User: The target is a hemerythrin-like domain-containing protein from an unclassified Motiliproteus.

Target sequence: MRPLKLTPLLQLNIRVIDDQHQQLIDMINQTQDILNHQEDPVALVQILNQLRELTILHFTTEELLMKKYAYPDLKNHKSQHDISAQKTFDFDGAALMDDPSAAHSLLSLLRSWLLTHISEDAEMAKFLREKGAE

Starting minibinder: MSADEIIEELEKRSGNNRLILSLAEAIRAAGLPEEIIEEFKEQRDYYKKLAEISSDYSSVFSSLEEAIEILEELI

Computed backbone of the complex, before any changes:
């Protein structure tokens, strides 16, 4: 699979959001590199836990920005965050170390999840920019 | 404490905790959200329960605990 990129079409032009999306992309690309080079399984578990941490911060950042600017669809967007994170990050690290096929399936899920999430942010980001977010 | 002072202290104390470094970046860009500590506590409590079942979640729990402790000292 090709590395993910934060192309201009994916950029939302709100600095903290784009920076955090770039950090998520970088970690997913590092996860792919670990799997492609058959690196240490401990490194795989570590990077996936860092992805969980960054996702927590990133979703919190967006939700607090939505509150700050009174985004009307905040409740639905937060629900999308909660549901997608639970489905994406509810996995067992031990199962990953014992099943390379499961690890590659998780990588595909992470890539699809992030691209879907960024796409779902577009309407929110437009609203925030119109209210003055930079 | 000012947002700039909070950012400097978070960066100084981050060590290997990537969550704390990313938090400092978020504060720089968007300010310090009043609800951040309560949001982190909800996530910390969730990951505490997961860590009781599997040690895979212990590092996320520890990162959240450290971030909460530092924020409570600074605020």
């Amino acid at each position: 699979m090709r590395p993910l990129k934060l192309t201009p079409l994916l950029q939302l032009n709100i600095r903290v959001i784009d920076d955090q999306h770039q950090q998520l992309i970088d970690m997913i690309n590092q996860t792919q590199d670990i799997l492609n080079h058959q690196e240490d399984p401990v490194a795989l578990v570590q990077i996936l836990n860092q992805l969980r941490e960054l996702t927590i911060l990133h979703f919190t950042t967006e939700e607090l920005l939505m509150k700050k600017y009174a985004y009307p669809d905040l409740k639905n967007h937060k629900s999308q965050h909660d549901i997608s994170a639970q489905k994406t990050f509810d996995f067992d690290g031990a199962a990953l170390m014992d099943d390379p096929s499961a690890a590659h399936s998780l990588l595909s899920l992470l890539r699809s999840w992030l691209l879907t999430h960024i796409s779902e942010d577009a309407e929110m980001a437009k609203f925030l920019r119109e209210k003055g977010a930079e | 404490m000012s947002a700039d002072e909070i950012i400097e202290e978070l960066e100084k104390r981050s060590g290997n905790n990537r969550l704390i470094l990313s938090l400092a970046e978020a504060i720089r860009a968007a300010g310090l959200p009043e609800e951040i500590i309560e949001e982190f506590k909800e996530q910390r409590d969730y990951y505490k329960k997961l860590a009781e079942i599997s040690s895979d979640y212990s590092s996320v729990f520890s990162s959240l605990e450290e971030a909460i402790e530092i924020l409570e000292e600074l605020i």

Reply: All structures and binding changes here are computed predictions, not measurements.

User: The first round makes Glu25Asn in the binder. This variant and the starting design bind about equally: true or false?

Reply: True, they are predicted to bind about equally. Glu25, on the binder's second helix, hydrogen-bonds to target Gln23, while the shorter asparagine finds no lasting partner. That bond seems dispensable. The starting sequence remains the working design.

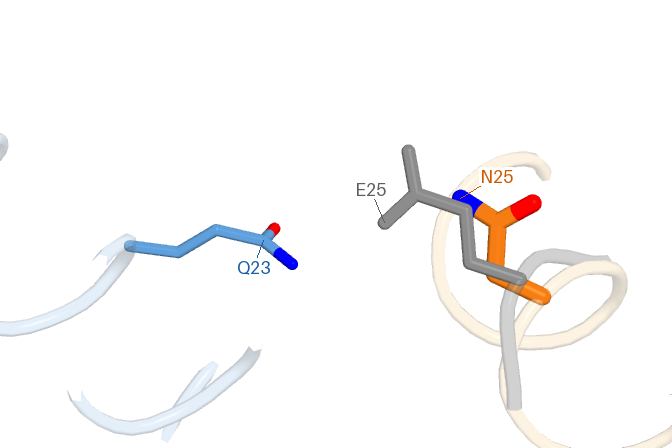
Glu25Asn beside target Gln23, with the old side chain gray, the new one orange and target residues blue. These views use one predicted model apiece and draw its polar contacts as dashes; only those that persist from model to model count as bonds in the text.

User: Is the variant with Pro33Leu and Glu39Tyr predicted to bind more strongly?

Reply: No, more weakly. Both sit on the third helix. Pro33 rests against target Leu64, a contact leucine loses. Tyr39 lies against target Thr60, Glu63 and Leu64, but gives up the glutamate's salt bridge to Lys67. Binder Asp56 also loses contacts farther away, so the cost has no single clear source.

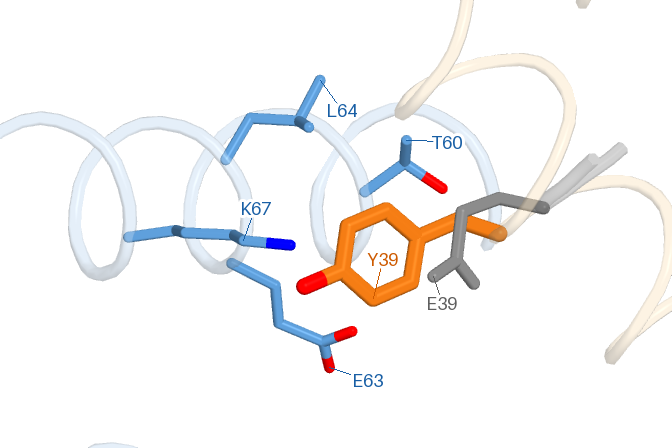
Glu39Tyr with target Thr60, Glu63, Leu64 and Lys67.

User: I'm curious whether Leu23Ser, Gln43Trp and Leu64Gly leave the target bound more firmly.

Reply: No, about as firmly in the model, so they are not kept. Ser23 only grazes target Leu57, which the leucine leaned on, and Gly64 loses the contact with target Ile56. Trp43 keeps the glutamine's contact with Ile56 and also reaches target Asp82 and Ala85. The larger ring may offset the two lost leucines, or they may contribute little.

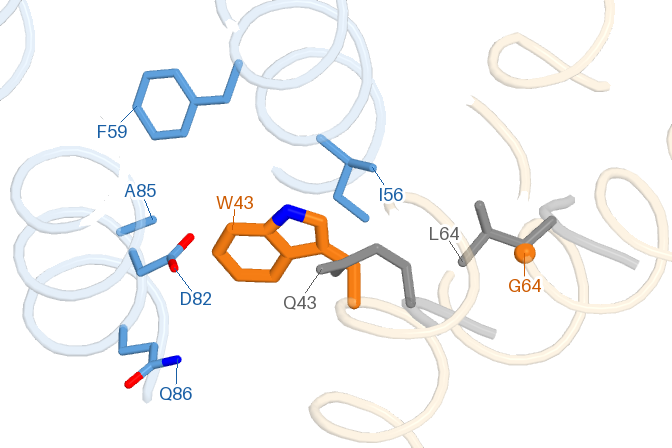
Gln43Trp and Leu64Gly with target Ile56, Phe59, Asp82 and Ala85.

User: Which binds more tightly, the working design or a variant with Leu23Glu, Glu25Arg and Ala30Glu?

Reply: The working design, by a wide predicted margin. The variant cannot be placed reliably on the target, so its contacts are unknown. Leu23 and Ala30 normally meet target Leu57 and Leu65, and putting charges against those leucines is plausibly costly. Arg25 also replaces the partner of target Gln23.

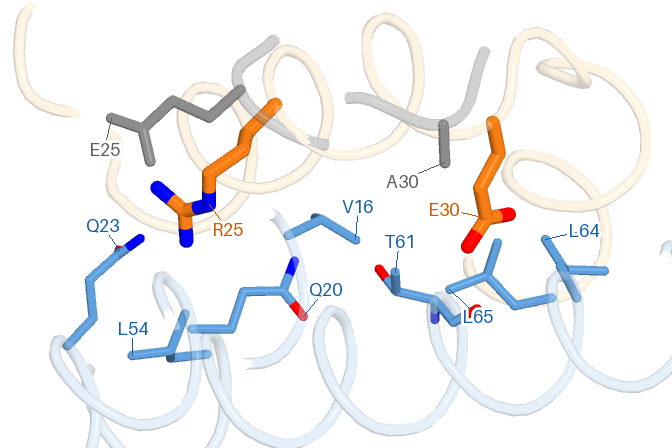
Ala30Glu and Glu25Arg laid onto the earlier design's pose, near target Val16, Gln23 and Leu65.

User: Classify the effect of Leu19Ile with Ala26Gly on binding: increased, decreased or unchanged.

Reply: Sharply decreased, the model predicts, with no trustworthy binding arrangement. Leu19 sits against target Leu57, and Ala26 brushes target Val16 and Thr61. Glycine's flexibility and isoleucine's branching near the backbone could both unsettle the second helix, though the lost contacts alone hardly explain such a drop.

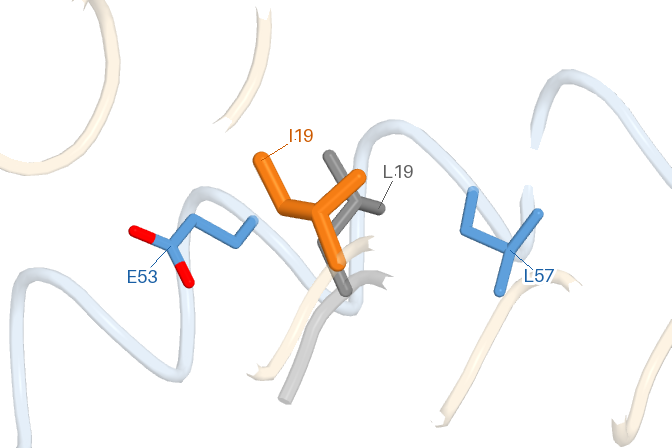
Leu19Ile laid onto the earlier design's pose, near target Glu53 and Leu57.

User: Leu23Lys, Glu25Gln and Val60Leu together would impair recognition of the target. True?

Reply: True, predicted recognition is severely impaired, and the binder's placement becomes uncertain. Lys23 would bring a charge toward target Leu57. Val60, on the fourth helix, nestles among target Asn49, Arg52 and Glu53, where leucine may be too long. Gln25 seems the mildest change, since asparagine is tolerated there.

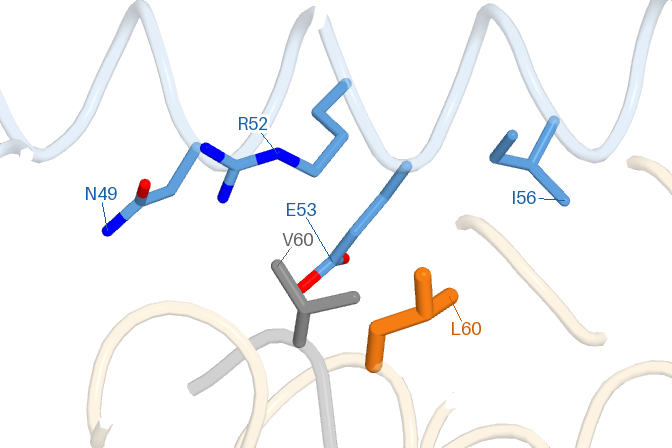
Val60Leu with target Asn49, Arg52, Glu53 and Ile56.

User: The Ala26Arg and Glu35Gln variant binds about as well as the working design. True or false?

Reply: False, it is predicted to bind far worse, without a dependable docked position. Both original residues touch the target only lightly, Ala26 at Val16 and Thr61, and Glu35 at Leu64 and Lys67. A long, charged arginine may not fit where alanine sat, although its effect is not isolated.

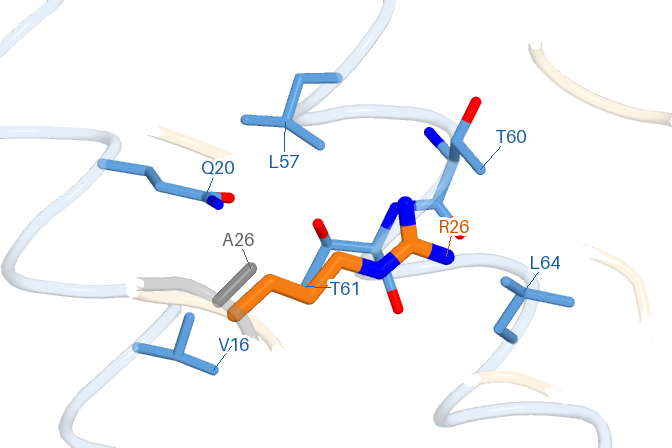
Ala26Arg laid onto the earlier design's pose, near target Val16, Leu57, Thr60 and Thr61.

User: Are Ile36Tyr and Leu64Lys predicted to strengthen binding?

Reply: No, they appear to weaken it greatly, leaving no credible model of the complex. Binder Ile36 meets target Leu64, and binder Leu64 meets target Ile56. Since glycine at binder position 64 is tolerated in an earlier combination, a crowded tyrosine or a misplaced charge is a likelier cause than simply losing the leucine.

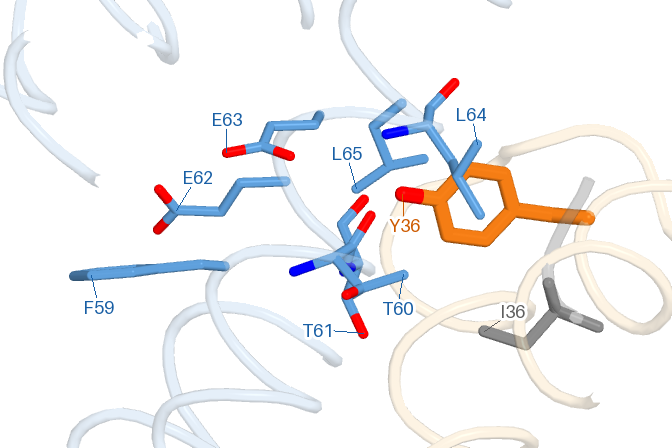
Ile36Tyr laid onto the earlier design's pose, near target Thr60, Glu63 and Leu64.

User: I wonder whether Ile36Leu, Asp56Glu and Ser63Ala give a firmer hold.

Reply: No, the predicted hold is less firm. Leu36 preserves the contact with target Leu64, but Ala63 cannot make serine's hydrogen bond to target Glu53. Glu56 stays near the like-charged target Asp92 and loses the aspartate's backbone-mediated bonds to Asn49 and Ala94. These polar losses on the fourth helix may explain the decline.

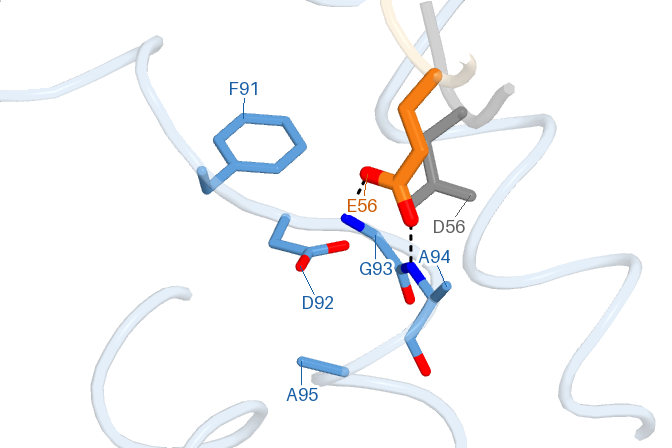
Asp56Glu with target Phe91, Asp92, Gly93 and Ala94.

User: Compare Gln43Phe with the working design: which binds more tightly?

Reply: The working design is expected to. Phenylalanine keeps the contact with target Ile56 and adds Phe59, but binder Leu19 leaves target Leu57, and binder Asp56 loses its bonds to target Asn49 and Ala94. The ring may shift the whole binder, trading local packing for distant losses.

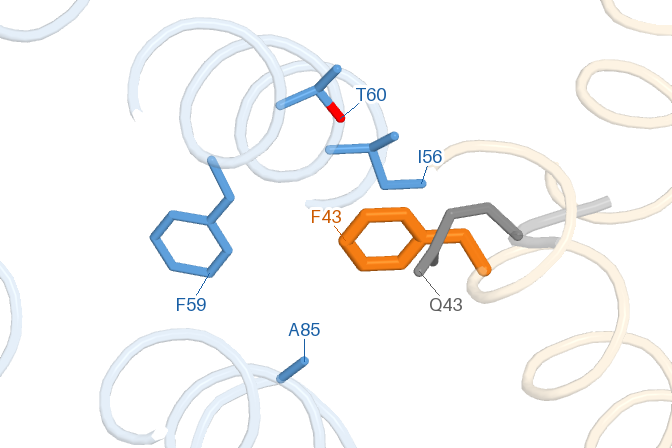
Gln43Phe with target Ile56, Phe59, Thr60 and Ala85.

User: Do Ser22Ala, Leu23Gln and Ala26Glu increase binding, decrease it or leave it unchanged?

Reply: They greatly decrease predicted binding, and no convincing placement emerges. Alanine cannot make Ser22's hydrogen bond to target Gln23, glutamine replaces a nonpolar neighbor of target Leu57, and glutamate adds charge near target Val16 and Thr61. Any of these could contribute.

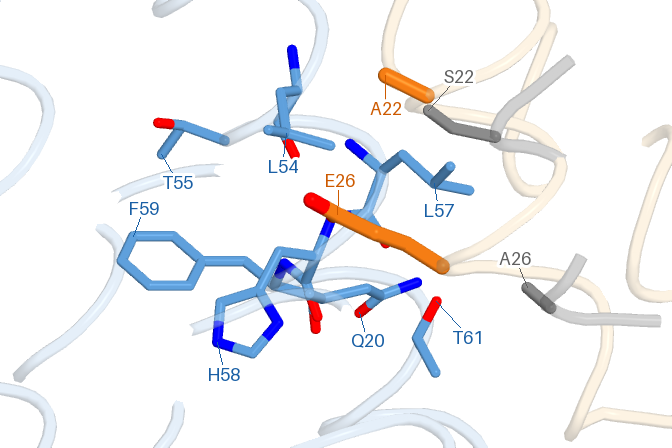
Ala26Glu and Ser22Ala laid onto the earlier design's pose, near target Gln20, Leu57 and Thr61.

User: Ser63Asn would impair recognition. True?

Reply: Not true, recognition is predicted to improve. Like serine, asparagine touches and hydrogen-bonds to target Glu53, and its longer amide may meet the carboxylate at a better angle. Elsewhere, binder Glu35 gains target Lys67 and binder Phe40 gains target Ile56, while other contacts slip, so the cause is not clear-cut. Ser63Asn enters the working design.

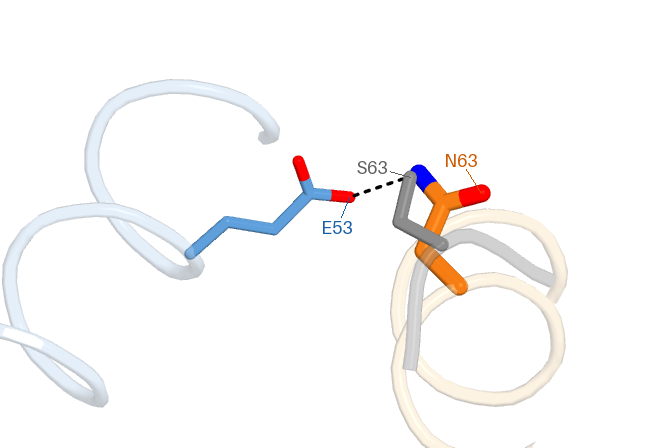
Ser63Asn beside target Glu53.

User: Adding Ser22Asp and Ala26Ile leaves binding about the same. True or false?

Reply: False, predicted binding improves. Asp22 lies against target Leu57 as the serine does. Where Ala26 only skims target Leu57 and Thr61, isoleucine settles against both, and binder Arg18 and Leu19 also come to rest on Leu57. Filling that space with a nonpolar side chain is a plausible benefit, though Asp22 may share the credit. Both are carried forward.

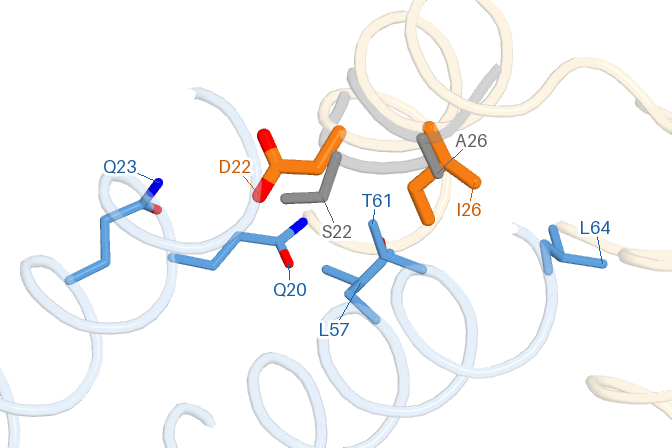
Ala26Ile and Ser22Asp with target Gln20, Gln23, Leu57 and Thr61.

User: Is Ile26Leu predicted to bind more strongly than this working design?

Reply: No, more weakly. Leucine retains target Leu57 and Thr61 and even adds Thr60, but binder Arg18 and Leu19 come away from Leu57. The two side chains are the same size, so shape probably matters: isoleucine may seat the helix better. Ile26 stays.

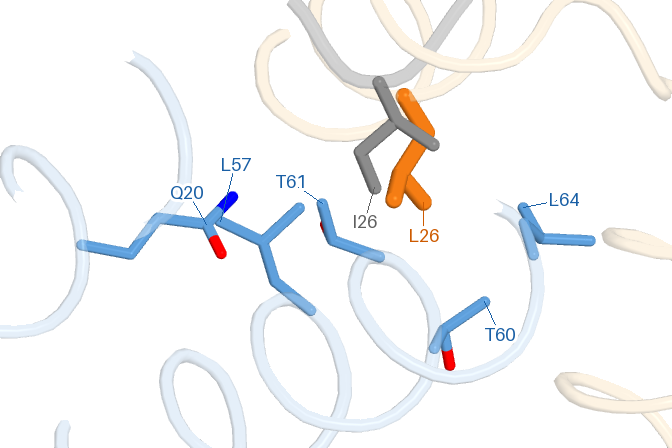
Ile26Leu with target Leu57, Thr60, Thr61 and Leu64.

User: What about Ile36Leu, Glu39Ser and Asp56Tyr: is the target bound more firmly?

Reply: Yes, more firmly in the prediction. Leu36 still meets target Leu64. Ser39 hydrogen-bonds to target Thr60, giving up a salt bridge, by now to Lys78, but removing an acid near target Glu63 and Asp82. Tyr56 likewise removes a charge near target Asp92, keeps the contacts with Val45, Asn49 and Gly93, and adds packing and a hydrogen bond with Arg52.

Less repulsion and a fuller fit probably help. Ile36Leu also appears in a weaker variant, and none of these is tested alone. All three join the working design.

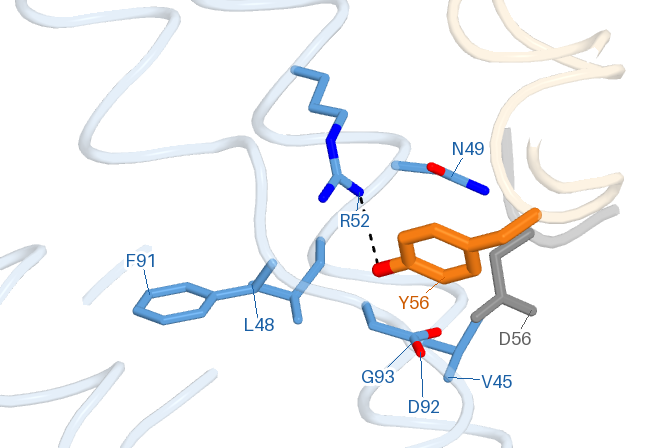
Asp56Tyr with target Val45, Asn49, Arg52, Asp92 and Gly93.

User: Which binds more tightly, that design or one adding Ala29Lys and Glu42Met?

Reply: The working design is predicted to bind far more tightly, and the variant's position is unresolved. Ala29 sits against target Val16, where lysine may be too large and too polar. Methionine also cannot form Glu42's salt bridge with target Lys78.

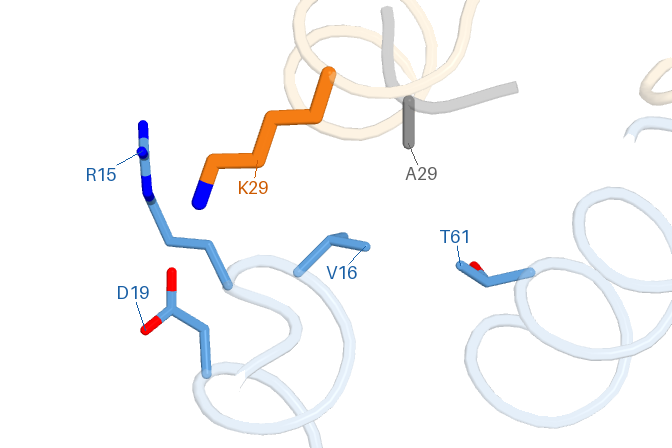
Ala29Lys with target Arg15, Val16, Asp19 and Thr61.

User: Classify the effect of Leu36Met, Glu42Lys and Ser59Leu on binding.

Reply: Greatly decreased, according to the model. Met36 still meets target Leu64, and position 59 remains marginal, just brushing target Glu53. Lys42 loses the salt bridge to target Lys78 and finds no replacement, while binder Glu25 and Ile26 also lose contacts. Both variants that replace Glu42 fare badly, suggesting its charge matters, though each includes other substitutions.

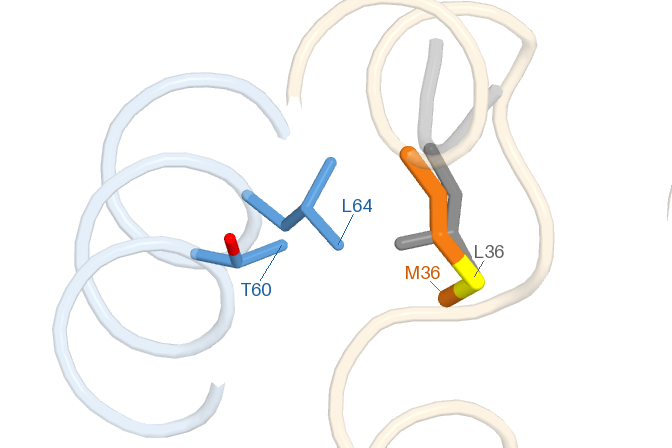
Leu36Met with target Thr60 and Leu64.

User: Which design is best overall, and what does this target want from a binder?

Reply: The best carries Ser22Asp, Ala26Ile, Ile36Leu, Glu39Ser, Asp56Tyr and Ser63Asn. It is predicted to bind far better than the start, with a confidently modelled interface.

Final sequence: MSADEIIEELEKRSGNNRLILDLAEIIRAAGLPEELIESFKEQRDYYKKLAEISSYYSSVFSNLEEAIEILEELI

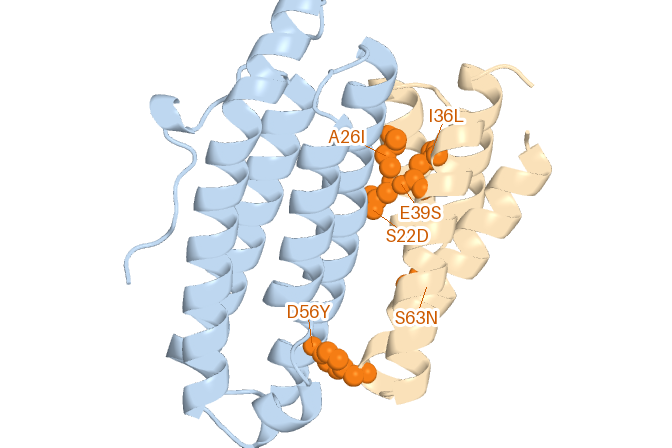
The final complex, with the target pale blue, the binder pale orange and side chains that differ from the start as orange spheres.

The predictions favor well-fitted nonpolar side chains along the target helix running from Ile56 to Leu65. On the binder, that means isoleucine rather than leucine at 26, against target Leu57, Thr60 and Thr61, an aliphatic residue at 36 against target Leu64, and Phe40 and Tyr47 against target Ile56. Designs retaining the small Ala29, Ala30 and Val60 fare best.

Around that core, they favor matched polar partners: binder Asn63 for target Glu53, Ser39 for target Thr60, Glu42 for target Lys78, and Tyr56 for target Arg52. Support is firmest for Asn63 and Ile26, each compared with an alternative on its own.

They disfavor phenylalanine at binder position 43 and, less certainly because substitutions come in groups, charges at 23, 26, 29, 30 and 64, glycine at 26, tyrosine at 36, and acids at 39 and 56 near the target's own acids. Extra contacts at one position do not guarantee better predicted binding when the rest of the interface loosens.